# Reshaping a minibinder against a Methylobacterium histidine kinase

The target is a histidine kinase from Methylobacterium, possibly just one domain of the full protein. The binding site spans a β-sheet, neighboring loops and helices near the C-terminus. The binder was a 66-residue miniprotein with two helices.

Target sequence: MIFLTDAAGQCVYASSEWAKLTGQEIKDALGRGSLARVHPDDRSTVEDIINQATQQGAEFNVRYRLLKPDDTCRWVAAGGVPSFGLLGDAFAGYLGTITELAEGATDTIRAYGKVERFRPPAPYQTTTPNSALDRVADHLIMAHSLIEDDGGKRALPDLRNALFKIGQALAEKVTERERLN

Starting binder: SREEFDKLLDEMREFFKERRSLFKKAQEAVGKDEEKLKKIIEEILKNYQKNLPSYFRQQIIDFFKQ

A model of the two together, with the target as the first chain:
Amino acid sequence: MIFLTDAAGQCVYASSEWAKLTGQEIKDALGRGSLARVHPDDRSTVEDIINQATQQGAEFNVRYRLLKPDDTCRWVAAGGVPSFGLLGDAFAGYLGTITELAEGATDTIRAYGKVERFRPPAPYQTTTPNSALDRVADHLIMAHSLIEDDGGKRALPDLRNALFKIGQALAEKVTERERLN
Amino acid sequence: SREEFDKLLDEMREFFKERRSLFKKAQEAVGKDEEKLKKIIEEILKNYQKNLPSYFRQQIIDFFKQ
């Protein structure tokens, strides 16, 4: 299922699967209402991770227990990515997913999660490539990310070698520019 | 070290994969009901496609600079 939040971390949309998963009607899940279907022992952890991520506009991942319609629980994984709106000038909320985990997928007894360390910039903070080498690096990064299990995995070692050498050259170029200025 | 660099690249690949999966699910969900929701999801997708390679290029530069 998917959900959207506003900049305060309040739910403004949840896909129809929420009602099937939890028995809670969508209208009752809006705002912070979805916490009522989080296992009571997990609520503070889930809320703390979402609040921490929201303060930073940072991505998050959390695993916690949801209450099913019969009040038994099931482990789920939730993750959220930030939106900066159409103008890209301010944090506008999250687009997120919730996925049921297989029974026995975790051996912990309580919720856990993290705020993501990679923080891609808002659109207004975009770094434009300045050189042909910058553009080559960007293309290699994308190619490396696109190779899948059923494709060109044999090329990954060579792509990593190329990125290593290009990364060294990029860093040397930056250091030299700084020395001249 | 080279092992630390390869770990960085693996983390970057997993980040891209997670985003592609999320956007595929979001696109499938949005086609049913709401034009405003579709625009929000498209904005987020466009931003990640545009900015992500440049962001990770800087992560690589920072790795070699310490």
């Amino acid at each position: 299922m998917i959900f959207l939040t506003d900049a305060a971390g309040q739910c403004v949309y949840a896909s129809s699967e929420w009602a099937k998963l939890t028995g809670q009607e969508i209208k009752d899940a809006l705002g912070r209402g979805s916490l009522a279907r989080v296992h009571p022992d997990d609520r503070s952890t889930v809320e703390d991770i979402i609040n921490q991520a929201t303060q930073q506009g940072a991505e998050f991942n959390v695993r916690y227990r949801l209450l099913k319609p019969d009040d038994t629980c099931r482990w789920v994984a939730a993750g959220g990515v930030p939106s900066f709106g159409l103008l890209g000038d301010a944090f506008a909320g999250y687009l997120g997913t919730i996925t049921e985990l297989a029974e026995g997928a975790t051996d912990t007894i309580r919720a856990y999660g993290k705020v993501e360390r990679f923080r891609p910039p808002a659109p207004y903070q975009t770094t434009t490539p300045n050189s042909a080498l910058d553009r080559v690096a960007d293309h290699l990064i994308m190619a490396h990310s696109l190779i899948e299990d059923d494709g060109g995995k044999r090329a990954l070692p060579d792509l990593r070698n190329a990125l290593f050498k290009i990364g060294q050259a990029l860093a040397e170029k930056v250091t030299e520019r700084e020395r001249l200025n | 070290s080279r092992e630390e660099f390869d770990k960085l690249l693996d983390e970057m690949r997993e980040f891209f994969k997670e985003r592609r999966s999320l956007f595929k699910k979001a696109q499938e969900a949005v086609g049913k009901d709401e034009e405003k929701l579709k625009k929000i999801i498209e904005e987020i997708l466009k931003n990640y496609q545009k900015n992500l390679p440049s962001y990770f290029r800087q992560q690589i530069i920072d790795f070699f600079k310490q």

All structures and binding effects described here were computed, and none was measured. Each round made substitutions in the best binder so far, the parent sequence, and was compared with it.

## The helical face and the sheet's edge

Round 1 combined R2E+R20Y+L22I+R57H. The binder's Arg2 had hydrogen-bonded to the target's Asn161, and Leu22 had rested on Val81 and Thr97. Arg20 had formed a salt bridge with the target's Glu148, and Arg57 with Asp134 and Asp138. The variant ranked far lower and had no reliable pose. Losing charge pairs was a plausible cause, though no substitution could be blamed individually.

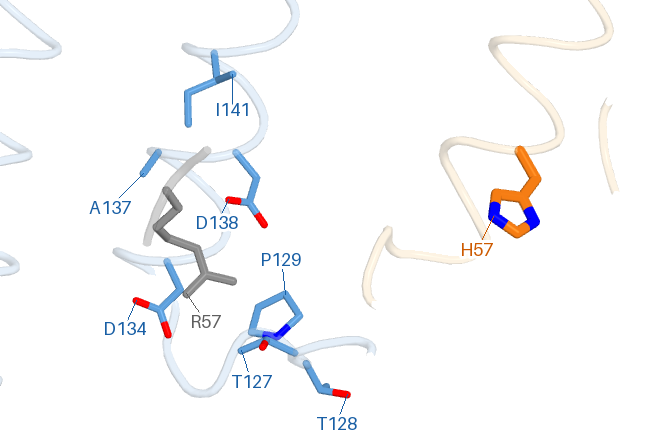
R57H overlaid on the parent's pose near the target's Asp134 and Asp138, with the old side chain gray, the new one orange and target residues blue. Here and below, any dashes link polar atoms that lie close in one sampled model; only those that persist from model to model count as bonds in the text.

Round 2 made L37I in the second helix, where leucine had touched the target's Leu4 and Tyr13. The calculation favored it. Isoleucine kept the same partners, so the contacts did not explain the gain, although its branching may have fitted the sheet better. L37I entered the parent sequence.

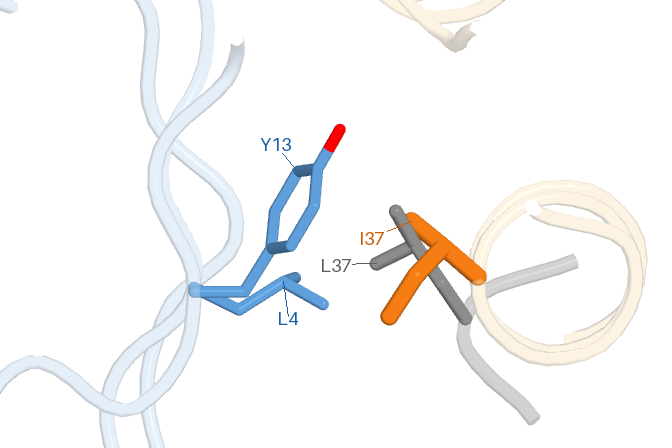
L37I beside the target's Leu4 and Tyr13.

Round 3 tried R2S+F16Y+R20K+Y55E, again replacing the binder's Arg2 and Arg20. Phe16 had lain against the target's Ile141, Met142 and Ser145, and Tyr55 against the Phe118 loop. Binding was predicted to be greatly impaired, and no dependable pose emerged. Adding a hydroxyl or a charge at these largely nonpolar contacts may have been costly, but the effects could not be separated.

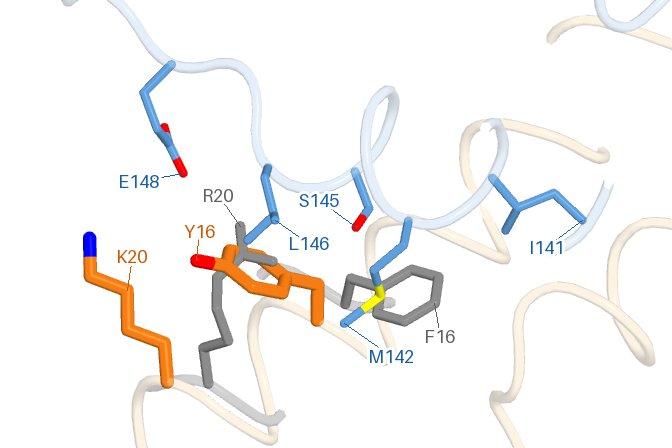
F16Y and R20K overlaid on the parent's pose near the target's Ile141, Met142, Ser145 and Glu148.

## Along the target's helices

Round 4 tested K65L near the binder's C-terminus, where lysine had touched the target's Val174 and paired with Glu178. The ranking was essentially unchanged, and the parent sequence stayed. Leucine contacted Ala171 and Val174, so nonpolar packing perhaps offset the lost salt bridge.

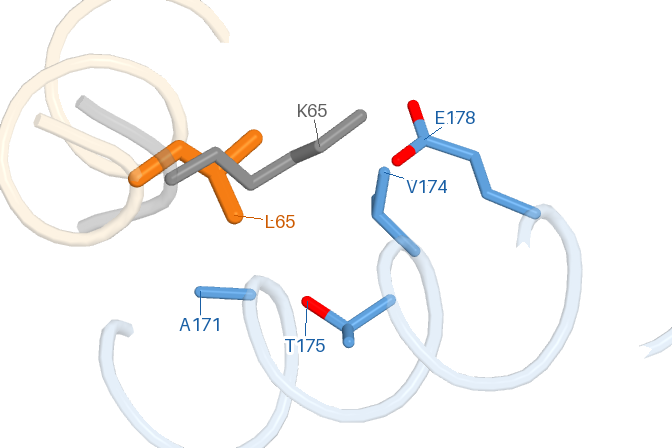
K65L near the target's Ala171, Val174 and Glu178.

Round 5 introduced R13Q in the first helix. Arginine had hydrogen-bonded to the backbone of the target's His144 and Ile147 and touched Leu156, while sitting near the like charge of Arg160. The modelled interaction held about level. Glutamine retained the His144 bond and added one to Arg160, possibly balancing the contacts it gave up.

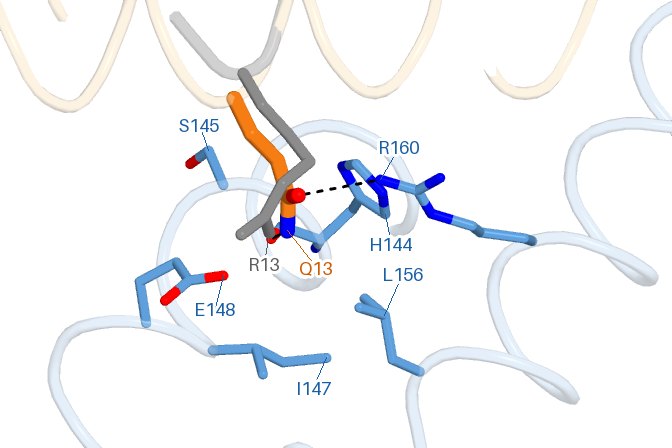
R13Q among the target's His144, Ile147, Leu156 and Arg160.

In round 6, R13E reversed the charge of that same arginine. The calculation again showed no real preference. Glutamate formed salt bridges with the target's Lys153 and Arg160 but lost the backbone hydrogen bonds. The position seemed to accept different polar solutions, and Arg13 remained.

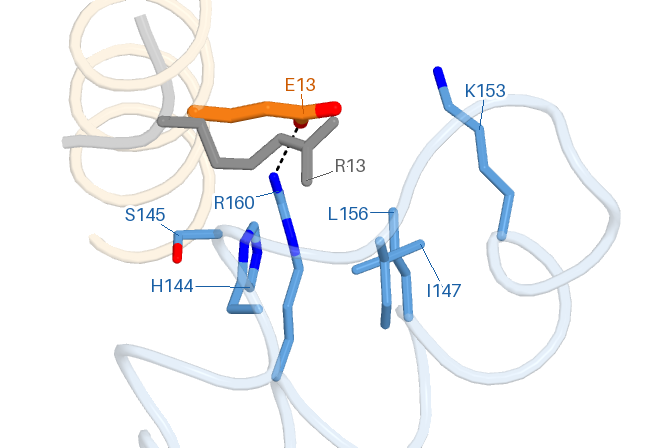
R13E near the target's His144, Lys153 and Arg160.

Round 7 made F56L, replacing a second-helix ring that had touched both Phe118 and Ile141 of the target. This was strongly disfavored by the calculation, which found no trustworthy pose. Leucine was probably too small to connect the loop and the helix.

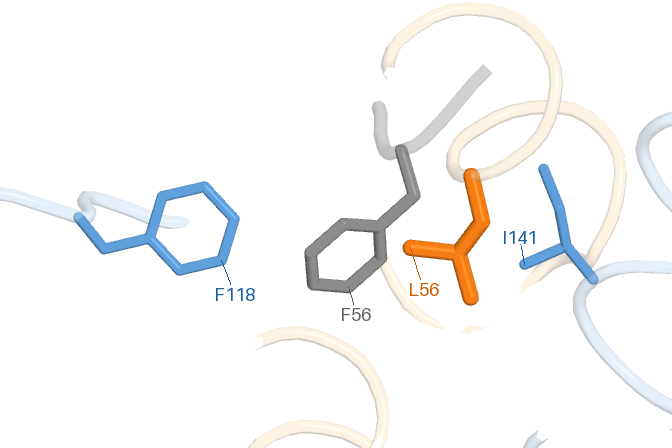
F56L overlaid on the parent's pose beside the target's Phe118 and Ile141.

## The sheet and neighboring loops

Round 8 tested R19Q, where the binder's arginine had paired with the target's Glu59 and touched Val81. The modelled interaction got weaker. Glutamine made no lasting target contact, presumably lacking the reach and charge to engage Glu59.

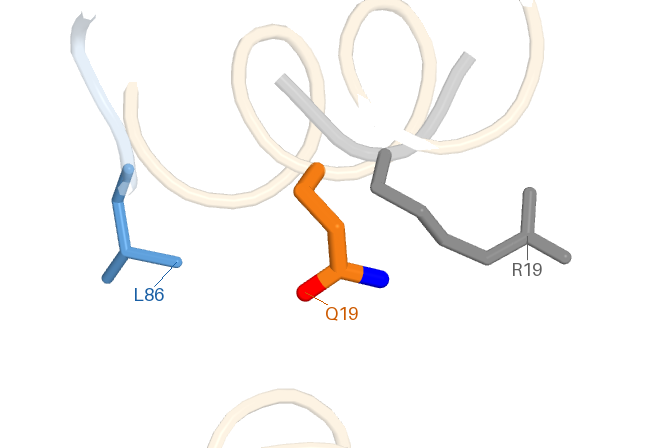
R19Q near the target's Leu86, with the old binder overlaid on the new pose.

Round 9 made A26K at a first-helix alanine that had sat against the target's Leu95. It ranked much lower. Lysine hydrogen-bonded to Thr97, but the binder's Met12 and Phe16 lost contact with the target's Ile141. The long, charged side chain may have disturbed the helix's seating by more than a new bond could repay.

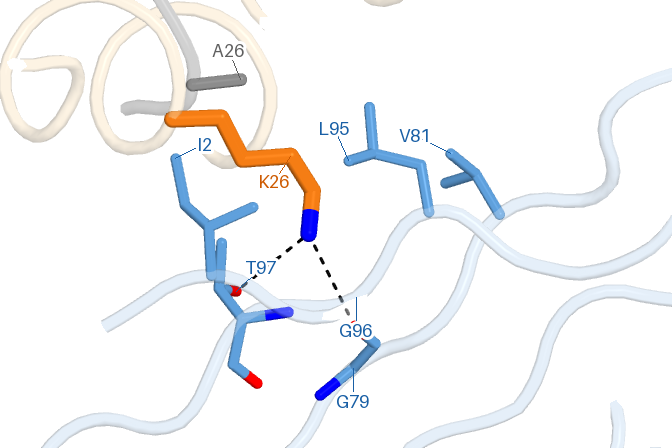
A26K near the target's Leu95 and Thr97.

Round 10 introduced N47R, where the binder's asparagine had rested on the target's Pro123. Predicted binding fell sharply. Arginine found no stable partner, the pose shifted, and the binder's Phe15 left the target's Glu59 and Phe118. This spot beside the loop may have suited only a compact side chain.

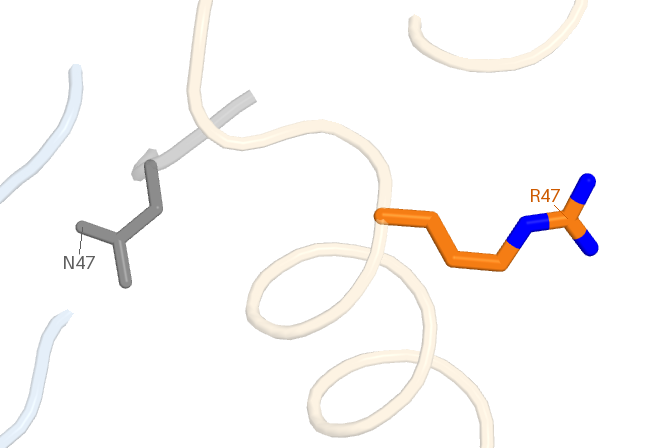
N47R with the old binder overlaid on the new pose and no target residue close enough to draw.

Round 11 combined Y48R+P53A+F56Y+F64M in the second helix. Tyr48 had hydrogen-bonded to the target's Glu59, and Pro53 had touched Asp138 and Met142. Phe56 had spanned the target's Phe118 and Ile141, while Phe64 had covered Phe164, Gly167 and Gln168. The variant ranked about level and was not carried forward. Arg48 paired with Glu59, Ala53 and Met64 retained their predecessors' partners, and Tyr56 kept Ile141. Broadly similar contacts may explain the tie, though gains and losses could have cancelled.

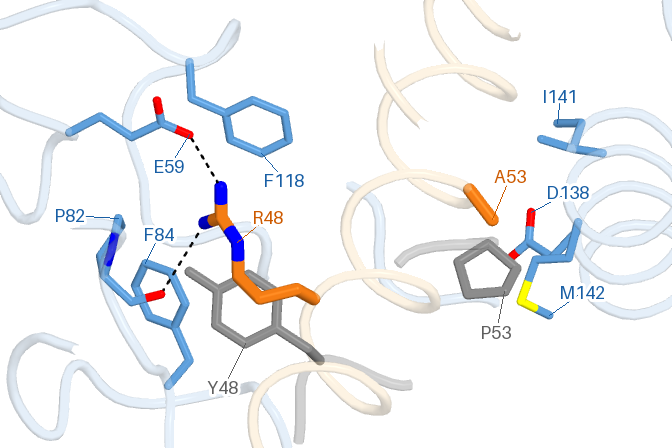
Y48R and P53A near the target's Glu59, Pro82, Asp138, Ile141 and Met142.

## The patch around Phe164

Round 12 tested F5L near the binder's N-terminus, where the ring had packed against the target's Leu163 and Phe164. The modelled interaction became much weaker. Leucine reached only Phe164 and the pose moved, suggesting that the ring had anchored this end.

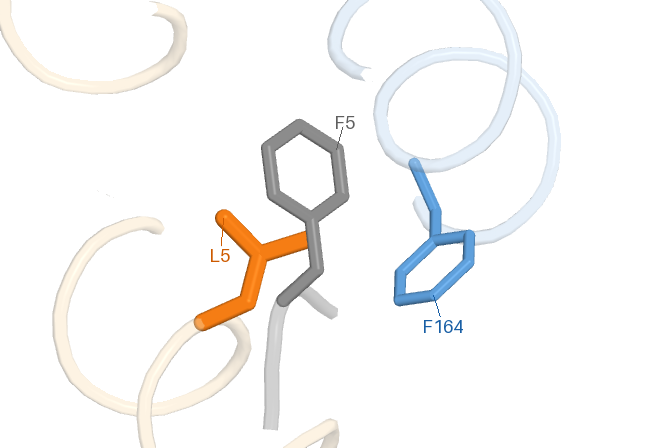
F5L beside the target's Phe164, with the old binder overlaid on the new pose.

Round 13 replaced the same ring through F5I. This too ranked far lower, with no reliable pose. Both aliphatic replacements thus pointed to a need for phenylalanine's size or flat face, beyond hydrophobicity alone.

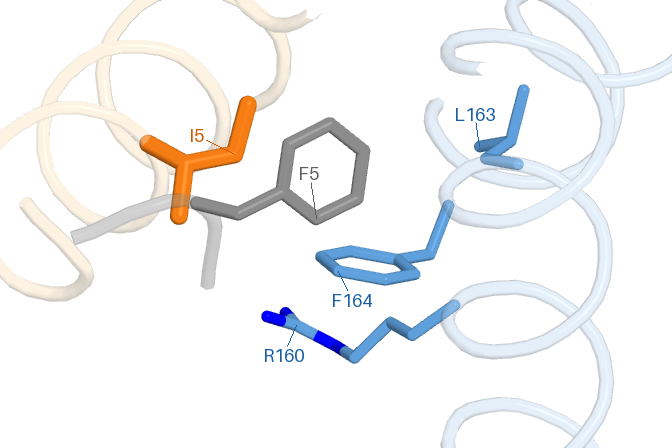
F5I overlaid on the parent's pose near the target's Arg160, Leu163 and Phe164.

## Across the sheet and helices

Round 14 made M12V+L22F+I61T+K65L. In the first helix, Met12 had touched the target's Ile141 and His144, and Leu22 its Val81 and Leu95. In the second, Ile61 had contacted the target's Leu170 and Val174, and Lys65 its Val174 and Glu178. The set was predicted to improve binding and became the parent sequence. Phe22 spread across Val81, Leu95, Gly96 and Thr97, while Val12 only grazed Ile141, Thr61 kept Leu170, and Leu65 met Ala171 and Val174. Wider coverage of the sheet was a plausible reason, but L22F was never tested alone, and K65L by itself had been neutral.

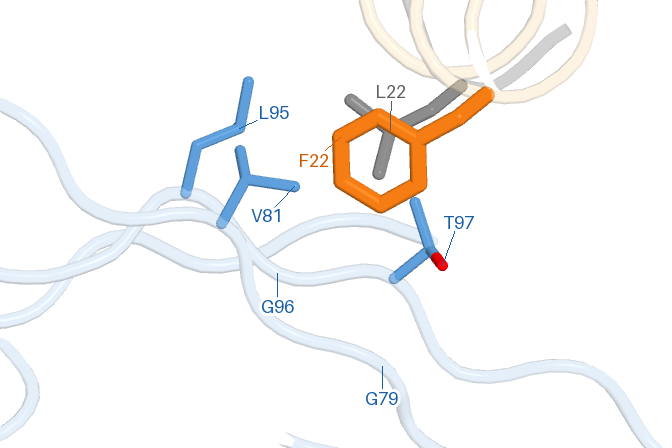
L22F over the target's Val81, Leu95, Gly96 and Thr97.

Round 15 tried R19A at the arginine that still paired with the target's Glu59. The calculation disfavored it. Like glutamine earlier, alanine held no target contact, strengthening the inference that the salt bridge mattered.

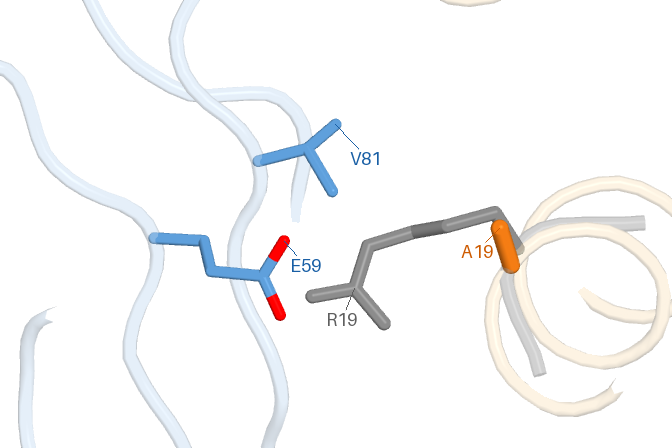
R19A near the target's Glu59 and Val81.

Round 16 introduced Q59K at a binder glutamine with no persistent target contact. It ranked higher and was kept. Lysine had no steady partner either, although the binder's Phe23 gained contact with the target's Val81. The contacts offered no clear explanation, and the effect may have been indirect.

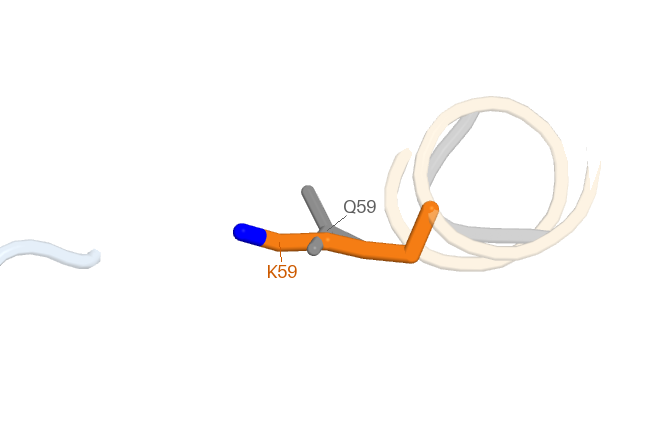
Q59K, with no target residue close enough to draw.

Round 17 combined F15E+F22N+E34D+Y55E. The binder's Phe15 and Tyr55 had both touched the target's Phe118, Phe22 had covered the sheet, and Glu34 had hydrogen-bonded to the target's Tyr13. The set was heavily disfavored by the calculation and gave no credible pose. Exchanging aromatic rings for polar or charged groups probably removed important packing, though individual shares were unknown.

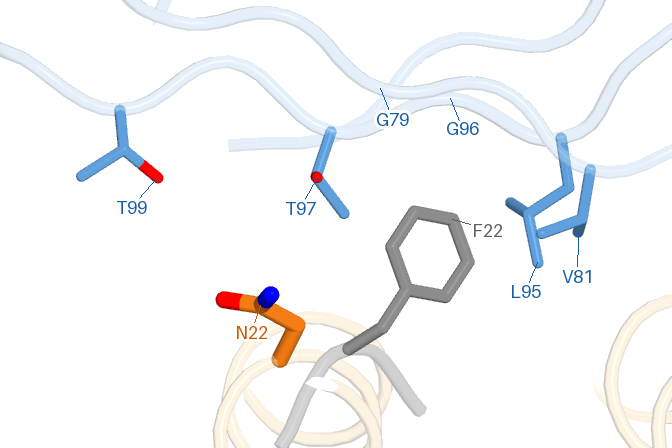
F22N overlaid on the parent's pose near the target's Val81, Leu95 and Thr97.

## The whole interface

The best design came from round 16 and carried M12V+L22F+L37I+Q59K+I61T+K65L. It ranked far above the starting binder, with a confidently predicted interface.

Final binder: SREEFDKLLDEVREFFKERRSFFKKAQEAVGKDEEKIKKIIEEILKNYQKNLPSYFRQKITDFFLQ

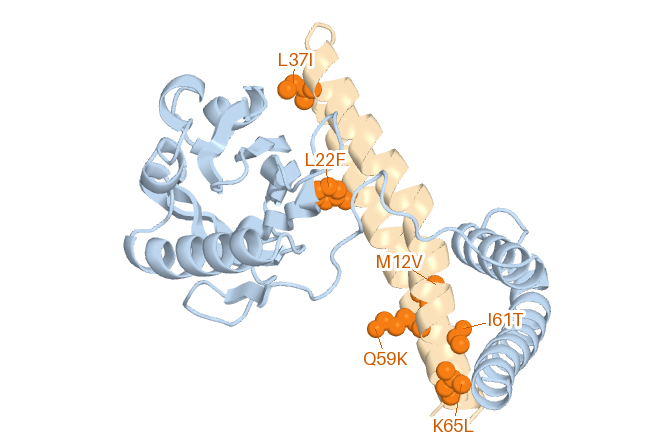
The final complex, with the target pale blue, the binder pale orange and side chains that differ from the start as orange spheres.

The predictions favored aromatic side chains at binder position 5, against the target's Leu163 and Phe164, and at position 56, against Ile141. They also favored arginine at 19, facing the target's Glu59, and isoleucine over leucine at 37, against Leu4 and Tyr13. Lysine at 59 was preferred for unclear reasons.

Support was less direct at positions changed only in groups. These included the binder's rings at 15 and 55 on the target's Phe118, at 16 on Ile141 and Met142, and at 22 on the sheet. The same caution applied to the binder's Arg20 and Arg57, which paired with acidic residues of the target.

Binder position 13 tolerated varied polar side chains, and 65 accepted lysine or leucine. The predictions argued against shrinking the rings at 5 and 56, removing Arg19, or placing long, positively charged side chains at 26 and 47.